# Nanobody changes against a ribosomal subunit interface protein

Target, the ribosomal subunit interface protein (possibly one domain of it): MNVQIQTVHFDADSKLIDHVNKKIQKLNTFYDRIVSVDVFLKLDNIAHQIKDKIAEIKVRVPRQDLFVKHESKSFEESFDLAFDSLVAQIKKQKEKKFQ

Starting nanobody, numbered sequentially along the chain: QVQLVESGGGLVQAGGSLRLACIASGRTFSLEMMAWFRQAPGKEREFVAAILTKSPFTYYGESVKGRFTISRDNAKNTVYLQMNRLKPEDTAVYFCAAATKASLGPNIAAKMDFWGQGTQVTVSS

Modelled complex:
Amino acid sequence: MNVQIQTVHFDADSKLIDHVNKKIQKLNTFYDRIVSVDVFLKLDNIAHQIKDKIAEIKVRVPRQDLFVKHESKSFEESFDLAFDSLVAQIKKQKEKKFQ
Amino acid sequence: QVQLVESGGGLVQAGGSLRLACIASGRTFSLEMMAWFRQAPGKEREFVAAILTKSPFTYYGESVKGRFTISRDNAKNTVYLQMNRLKPEDTAVYFCAAATKASLGPNIAAKMDFWGQGTQVTVSS
Repeated sequence: MNVQIQTVHFDADSKLIDHVNKKIQKLNTFYDRIVSVDVFLKLDNIAHQIKDKIAEIKVRVPRQDLFVKHESKSFEESFDLAFDSLVAQIKKQKEKKFQ
Repeated sequence: QVQLVESGGGLVQAGGSLRLACIASGRTFSLEMMAWFRQAPGKEREFVAAILTKSPFTYYGESVKGRFTISRDNAKNTVYLQMNRLKPEDTAVYFCAAATKASLGPNIAAKMDFWGQGTQVTVSS
């Protein structure tokens, strides 16, 4: 599983990078055929916007790409919410295989 | 208190490959990230690739993604840059850099604490 993290309009510090890496490493416990994960952390430059910190996660699996996005006032929160949405989508795909 | 020495630069034909090495010495246990940058004549220094020293994660610049691979050998305190499918626009001085705190973003170069002297890579058409 290849993992890449990219940032837009801000500098991610080591604490944020470590948090993302640890959570993404846990993805293999939910689906063992993940090819790659791309995480995008973006600061939105729109004036007066309170929820200006965006996390996007794109996951490549065989035959399909999964994509989730969340925004809030902190990158850690946005990433955690996106990650939870991603895990929910993975679990839903696994249930379809048993039907 | 950290010294970085690059090697492996040279002249190569377009489409060819080259492997750069960066050997770190001194207080290397304090490093969280090592990276490669490049600077072509008359251009700004460009981020190429980075690797964390304590996890397997890597980061690439858009212009080299899919062609270049960064890797490390912790036993030798060495970071490598494998450059494949080289193009004339890859011609530059390549610099190894290292930081005690990992940071990724538009100011990554300003966050590096240590720099090597650079090694020339020239790609002819």

Every structure and effect here comes from a computer model's assessment of the interface, not from measurement.

## 1. What happens on changing Leu104 to Phe?

The Phe104 mutant is expected to be a weaker binder than the starting design, which remains the incumbent. Leu104, in the nanobody's CDR3 loop, makes a backbone-to-backbone hydrogen bond with the target's Ala12. With Phe, the model cannot place the nanobody reliably. The bond itself needs no particular side chain, so the rigid ring may simply fit poorly.

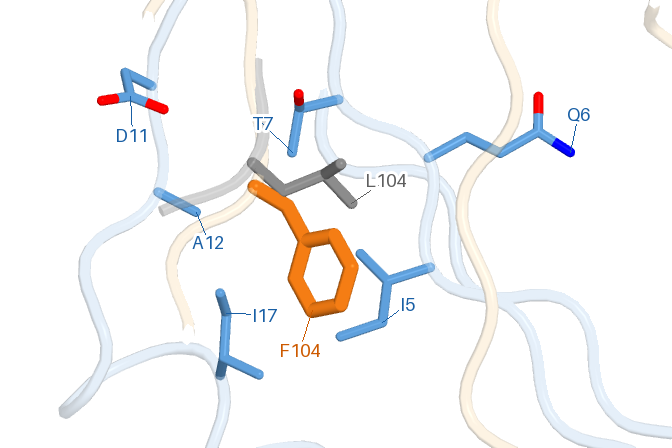
Leu104 to Phe near target Ile5, Thr7, Ala12 and Ile17, with the old side chain gray, the new one orange and target residues blue. The close-ups each come from a single predicted structure, whose polar contacts are dashed; the discussion ignores those that don't recur across predictions.

## 2. How does Gly105 to Ala fare?

With Ala105, predicted binding is reduced, so Gly stays. This CDR3 glycine only grazes the target's Thr7, Phe10 and Asp11, yet adding a methyl group leaves no dependable model of the complex. The loop may need glycine's lack of bulk, or backbone angles that other residues adopt less easily.

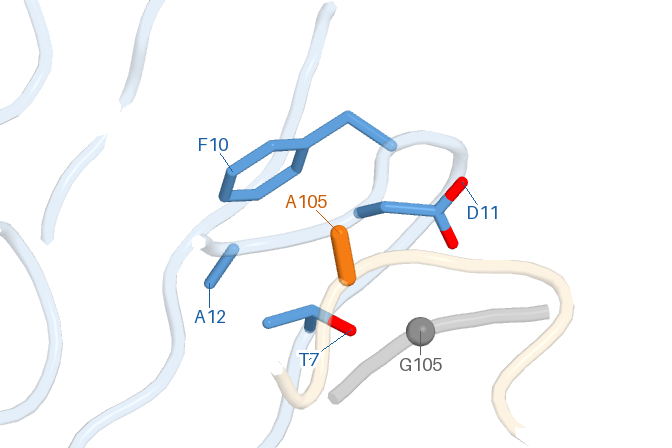
Gly105 to Ala, overlaid on the earlier design's pose, near target Thr7, Phe10, Asp11 and Ala12.

## 3. What does Phe57 to Tyr do?

Predicted binding is essentially unchanged with Tyr57, and the incumbent keeps Phe. In CDR2, Phe57 rests against the target's Val3, Asn21 and Gln25. Tyr instead lies against Ile5, Ile17 and Asn21 and hydrogen bonds to the Ile5 backbone.

Nanobody Ser55 gains a hydrogen bond to target Asp18, and nanobody Tyr59 reaches target Gln4. However, nanobody Asn107 loses its packing and a hydrogen bond with target Asp11, so gains and losses plausibly cancel.

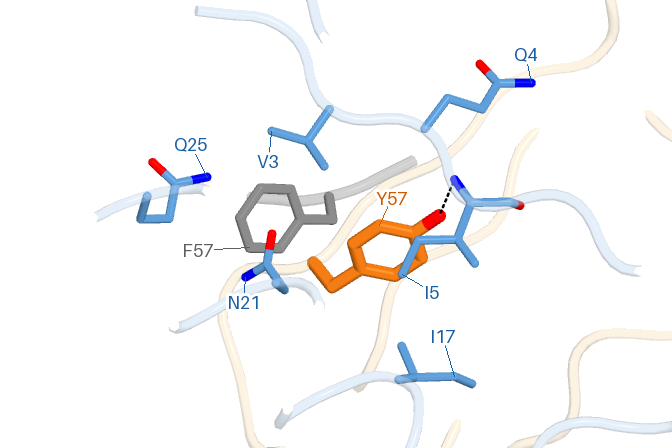
Phe57 to Tyr near target Val3, Ile5, Ile17, Asn21 and Gln25.

## 4. What about Glu32 to Asn, Gly105 to Ser and Lys111 to Leu?

This triple mutant comes out behind in the prediction and is set aside. In the incumbent, Glu32 in CDR1 brushes the target's Ser14, while Gly105 and Lys111 in CDR3 brush its Asp11. The mutant has no reliable bound arrangement. Losing Gly105 is a reasonable suspect, given the Ala result, but the three changes cannot be separated.

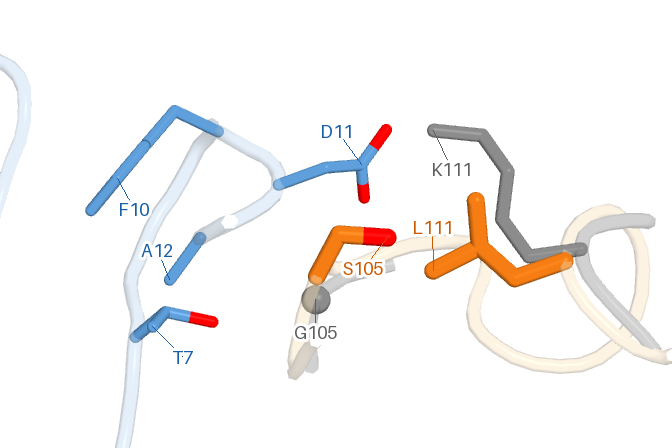
Gly105 to Ser and Lys111 to Leu, overlaid on the earlier design's pose, near target Thr7, Phe10 and Asp11.

## 5. How do Leu52 to Thr, Ser103 to Thr and Gly105 to Val fare together?

The combination is predicted to bind more weakly, and none of it is kept. Leu52 in CDR2 lightly touches the target's Ile17 and Asn21, and Ser103 in CDR3 hydrogen bonds to its Ala12 backbone. The mutant cannot be positioned with confidence. A branched Val could crowd the glycine site, although nothing isolates that effect.

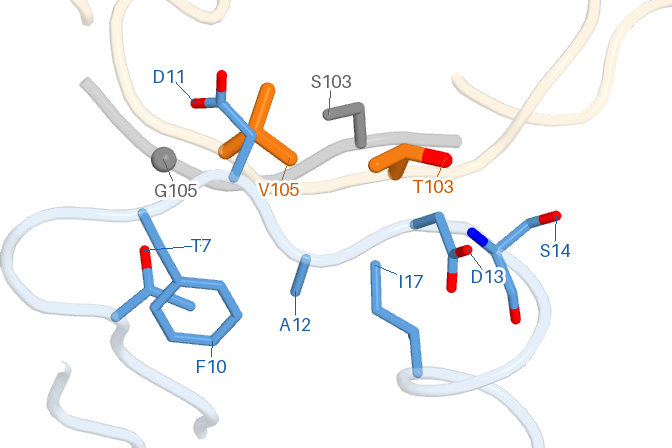
Ser103 to Thr and Gly105 to Val, overlaid on the earlier design's pose, near target Thr7, Asp11, Ala12 and Ser14.

## 6. What happens on changing Leu104 to Tyr?

Tyr104 reduces predicted binding, leaving the starting design as the incumbent. Where Leu pairs its backbone with the target's Ala12, Tyr gives no trustworthy complex. Phe behaves the same way, which suggests that the aromatic ring is the difficulty and that a hydroxyl does not compensate.

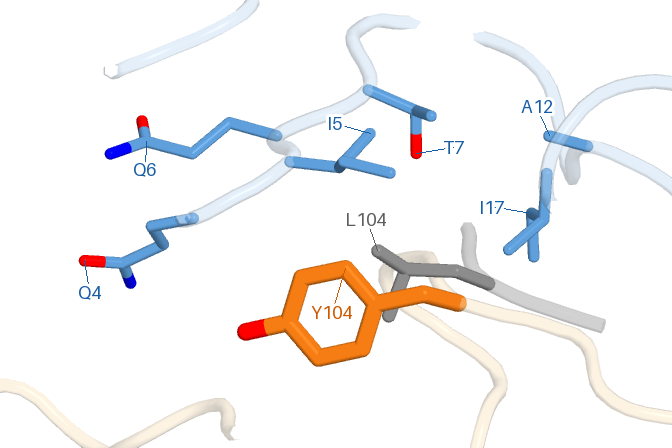
Leu104 to Tyr near target Ile5, Thr7, Ala12 and Ile17.

## 7. What does Asn107 to Ser do?

The Ser107 mutant is expected to be a stronger binder and becomes the incumbent. Asn107 in CDR3 packs against the target's Asp11 and hydrogen bonds to it through both backbone and side chain. Ser gives up the packing but keeps both bonds, its hydroxyl being a good partner for a carboxylate. Nanobody Leu104 also gains contact with target Ile5, perhaps because the shorter residue lets the loop settle closer.

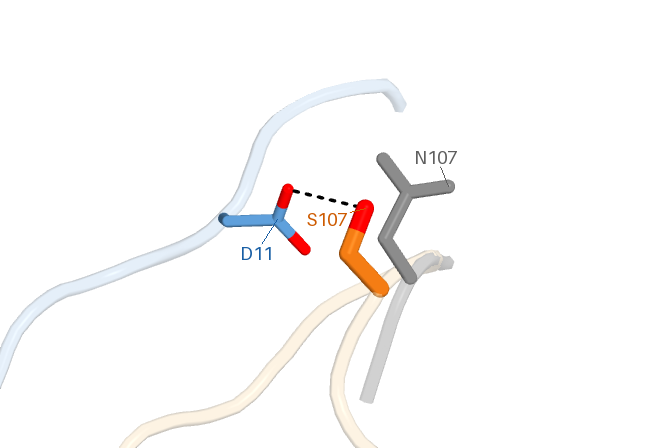
Asn107 to Ser beside target Asp11.

## 8. What about Phe57 to Val, Ser103 to Thr and Ala110 to Ser?

This mutant comes out ahead in the prediction, and all three changes are carried forward. Val57 keeps Phe's contacts with the target's Val3 and Asn21, drops Ile24 and Gln25, and adds Ile5. Thr103 trades Ser's hydrogen bond to the target's Ala12 backbone for packing against Asp11. Position 110, in CDR3, makes no lasting contact either way.

Nanobody Thr58 gains a backbone-to-backbone hydrogen bond with target Ile5. Nanobody Tyr59 leaves Ile5 to lie against target Gln6 and hydrogen bond to Thr7. CDR2 appears to pair more fully with the target's strand, though this mutant alone cannot show which change is responsible.

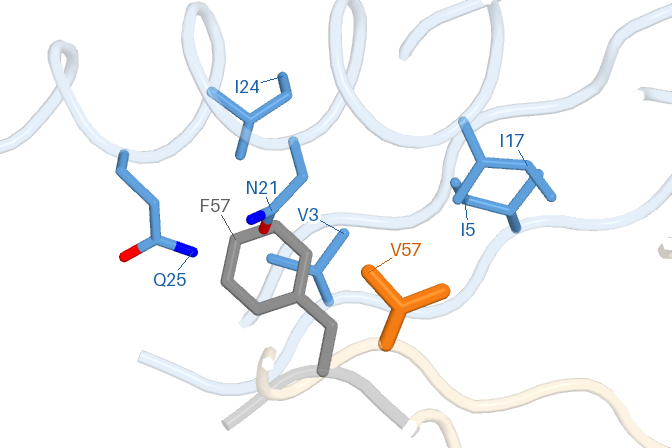
Phe57 to Val near target Val3, Ile5, Asn21, Ile24 and Gln25.

## 9. What follows from changing Val57 to Phe?

Restoring Phe57 alone reduces predicted binding, so Val stays. The ring returns to the target's Gln25 and loses Ile5. Also lost are the backbone bond from nanobody Thr58 to target Val3, the Tyr59 bond to target Thr7 and the Thr103 packing against target Asp11.

This isolates a benefit of Val57. Compact and branched at its beta carbon, Val suits a strand conformation and probably lets the two backbones lie closer.

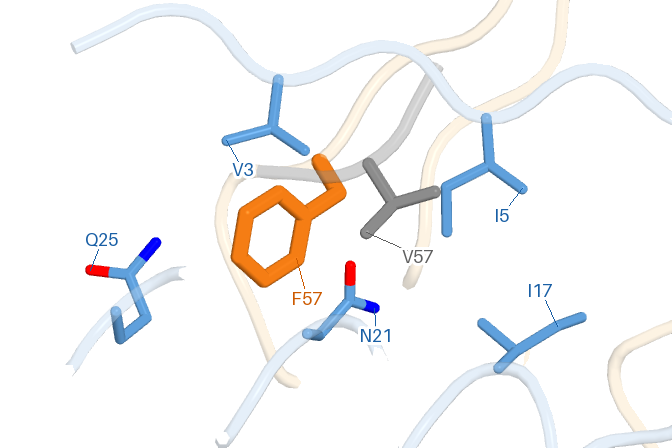
Val57 to Phe near target Val3, Ile5, Asn21 and Gln25.

## 10. How does Pro106 to Arg fare?

The Arg106 mutant is predicted to bind more weakly and is dropped. Pro106 in CDR3 rests against the target's Phe10, whereas Arg lies against His9 and makes a backbone hydrogen bond to Asp11. Nanobody Tyr59 slips back to target Ile5, losing Gln6 and Thr7. Proline's ring restricts the backbone, and the new bond may not repay the loss of that restraint.

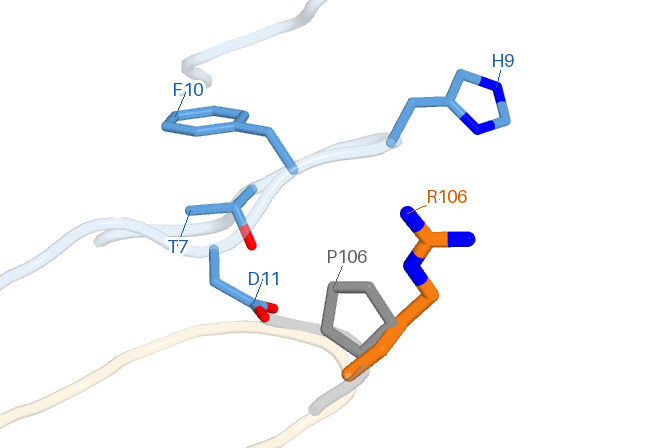
Pro106 to Arg near target His9, Phe10 and Asp11.

## 11. What happens on changing Thr58 to Leu?

With Leu58, predicted binding is greatly improved, making this mutant the incumbent. Thr58 in CDR2 pairs its backbone with the target's Val3 and Ile5. Leu retains those bonds and also packs against Asn2. Nearby, nanobody Pro56 gains contact with target Met1, and nanobody Val57 with target Ile17. The longer, nonpolar side chain probably covers the end of the target's strand and steadies the pairing.

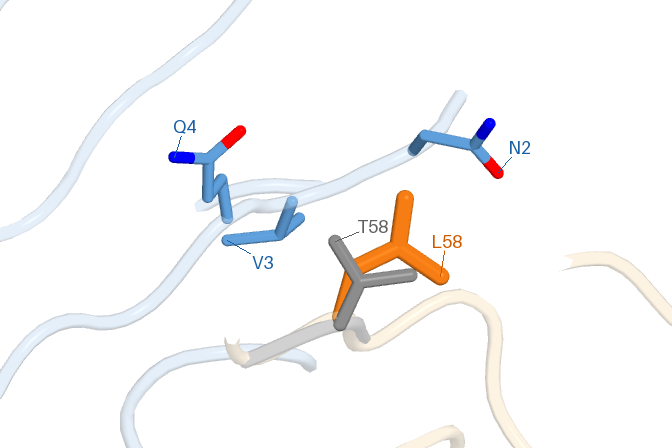
Thr58 to Leu near target Asn2, Val3 and Gln4.

## 12. What does Leu104 to Ile do?

The Ile104 mutant is predicted to bind more tightly and takes over as the incumbent. In the preceding design, Leu104 lies against the target's Ile5 and Ile17 and bonds to the Ala12 backbone. Ile keeps all this and adds both packing and a backbone hydrogen bond with Thr7, although nanobody Tyr59 loses its own bond to Thr7. Together with the aromatic mutants, this points to a hydrophobic site that is selective about shape.

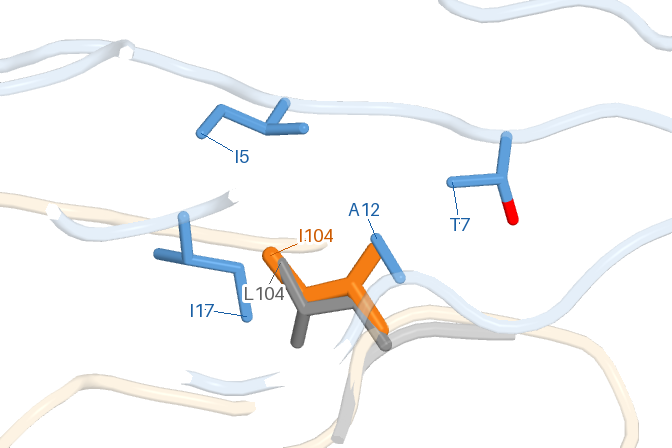
Leu104 to Ile near target Ile5, Thr7, Ala12 and Ile17.

## 13. How does Gly105 to Ala fare in this incumbent?

Ala105 is expected to give a much weaker binder, so Gly is retained. Glycine still only skims the target's Thr7, Phe10 and Asp11, and Ala again leaves the model without a convincing complex. The intervening changes have evidently not relaxed the requirement, which probably concerns loop shape or clearance.

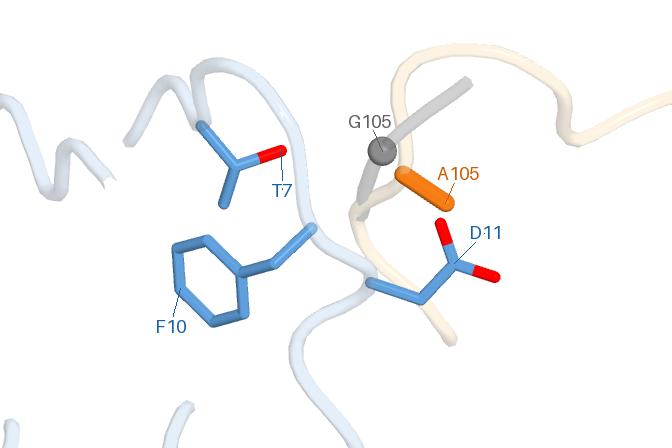
Gly105 to Ala near target Thr7, Phe10 and Asp11.

## 14. What about Pro106 to Val?

The Val106 mutant comes out behind in the prediction, and Pro stays. In this incumbent, Pro106 has only faint contact with the target's Thr7, Phe10 and Asp11. Val gains a backbone hydrogen bond to Asp11, as Arg does, so the contacts alone do not explain the decline. Both results fit the idea that proline helps shape CDR3.

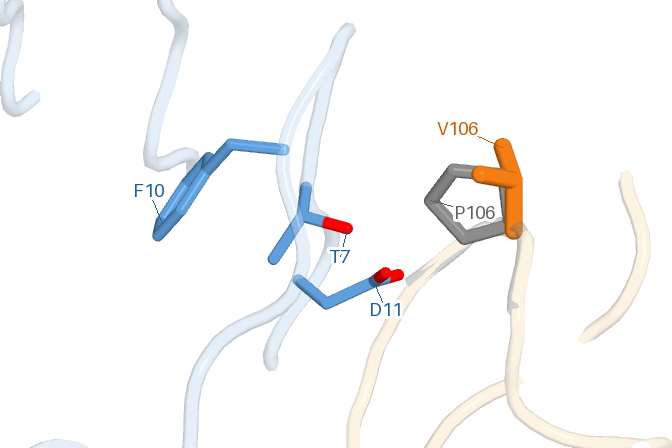
Pro106 to Val near target Thr7, Phe10 and Asp11.

## 15. What follows from changing Val57 to Tyr?

Predicted binding is sharply reduced with Tyr57, and the incumbent stands. Val57 nestles against the target's Ile5, Ile17 and Asn21, while the Tyr mutant cannot be placed reliably. Tyr matches Phe in the starting design, but both trail Val in later ones. A ring may be hard to accommodate once CDR2 lies close along the target's strand.

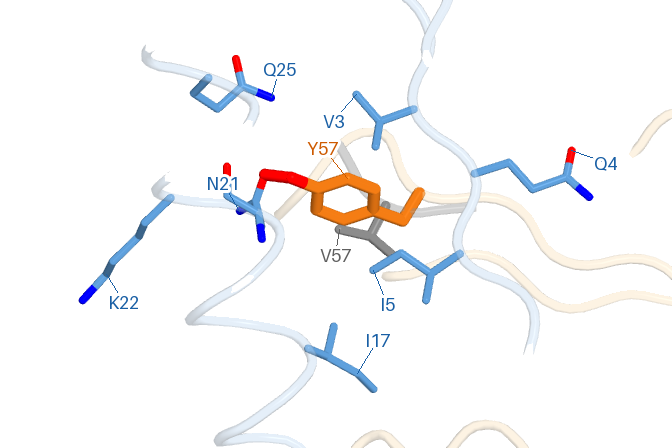
Val57 to Tyr near target Val3, Ile5, Ile17 and Asn21.

## 16. What does Ser55 to Leu do?

Leu55 leaves predicted binding about the same and is not adopted. Ser55 in CDR2 just reaches the target's Asn21. Leu packs against Asp18, and nanobody Pro56 gains contact with Asn21. A nonpolar side chain probably earns little against this charged, polar part of the target's helix.

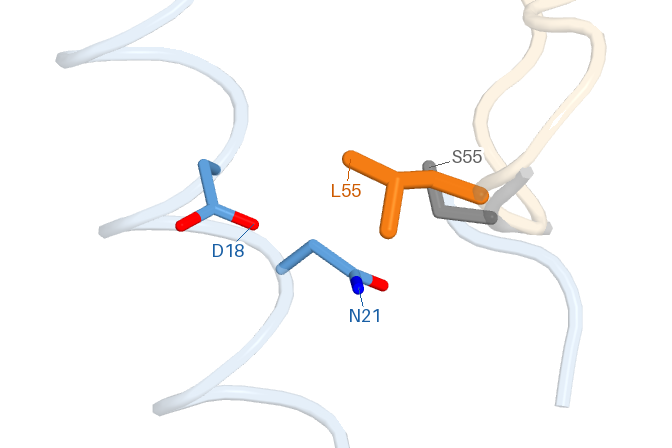
Ser55 to Leu near target Asp18 and Asn21.

## 17. What happens on changing Gly105 to Tyr?

The Tyr105 mutant falls far behind in the prediction and is discarded. Glycine's slight contacts with the target's Thr7, Phe10 and Asp11 give way to a complex the model cannot settle on. If even Ala is too bulky or too restrictive here, a large ring is unlikely to fit.

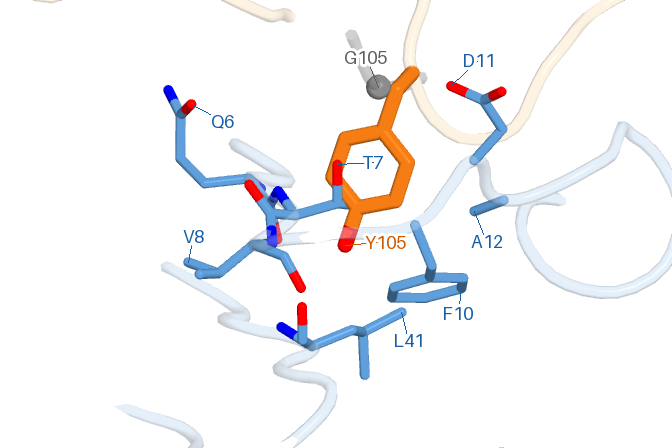
Gly105 to Tyr, overlaid on the earlier design's pose, near target Thr7, Val8, Phe10 and Asp11.

## Which design is best overall, and what does this target want?

The best design is the mutant from trial 12, which is expected to be a much stronger binder than the start and has a confidently modelled interface. It carries Phe57 to Val, Thr58 to Leu, Ser103 to Thr, Leu104 to Ile, Asn107 to Ser and Ala110 to Ser.

Its sequence is: QVQLVESGGGLVQAGGSLRLACIASGRTFSLEMMAWFRQAPGKEREFVAAILTKSPVLYYGESVKGRFTISRDNAKNTVYLQMNRLKPEDTAVYFCAAATKATIGPSIASKMDFWGQGTQVTVSS

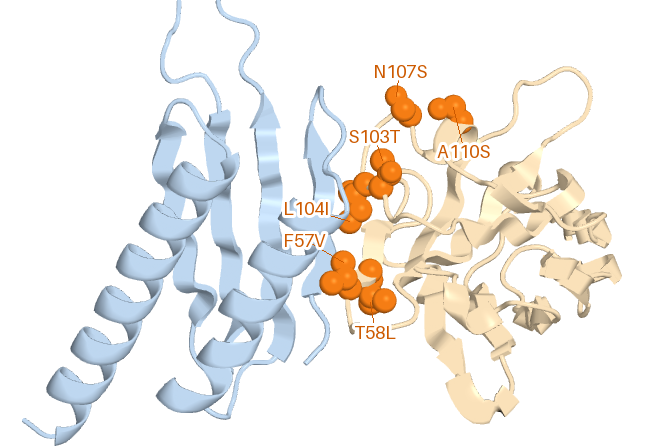
The whole final complex, with the target pale blue, the nanobody pale orange and side chains that differ from the start as orange spheres.

The predictions favor a nanobody that pairs its backbone with the target's first strand. Pro56 and Leu58 bond to target Val3, Leu58 also bonds to Ile5, and framework Tyr60 bonds to Gln6, against which Tyr59 packs. Position 57 does best with a compact, branched Val against target Ile5, Ile17 and Asn21. Position 58 favors a longer, nonpolar Leu against target Asn2.

In CDR3, the predictions favor Ile104, which shares the target's Ile5 and Ile17 patch and makes backbone bonds to Thr7 and Ala12. They also favor a small hydrogen-bonding Ser107 at target Asp11. Nanobody Ala102 adds a backbone bond to target Ser14, and Thr103 rests against Asp11, although neither Thr103 nor Ser110 is tested alone.

The models argue against aromatic rings at 57 and 104, and against replacing Gly105 or Pro106, which appear to shape the loop despite touching the target only lightly. Extra nonpolar bulk at 55 brings no predicted gain.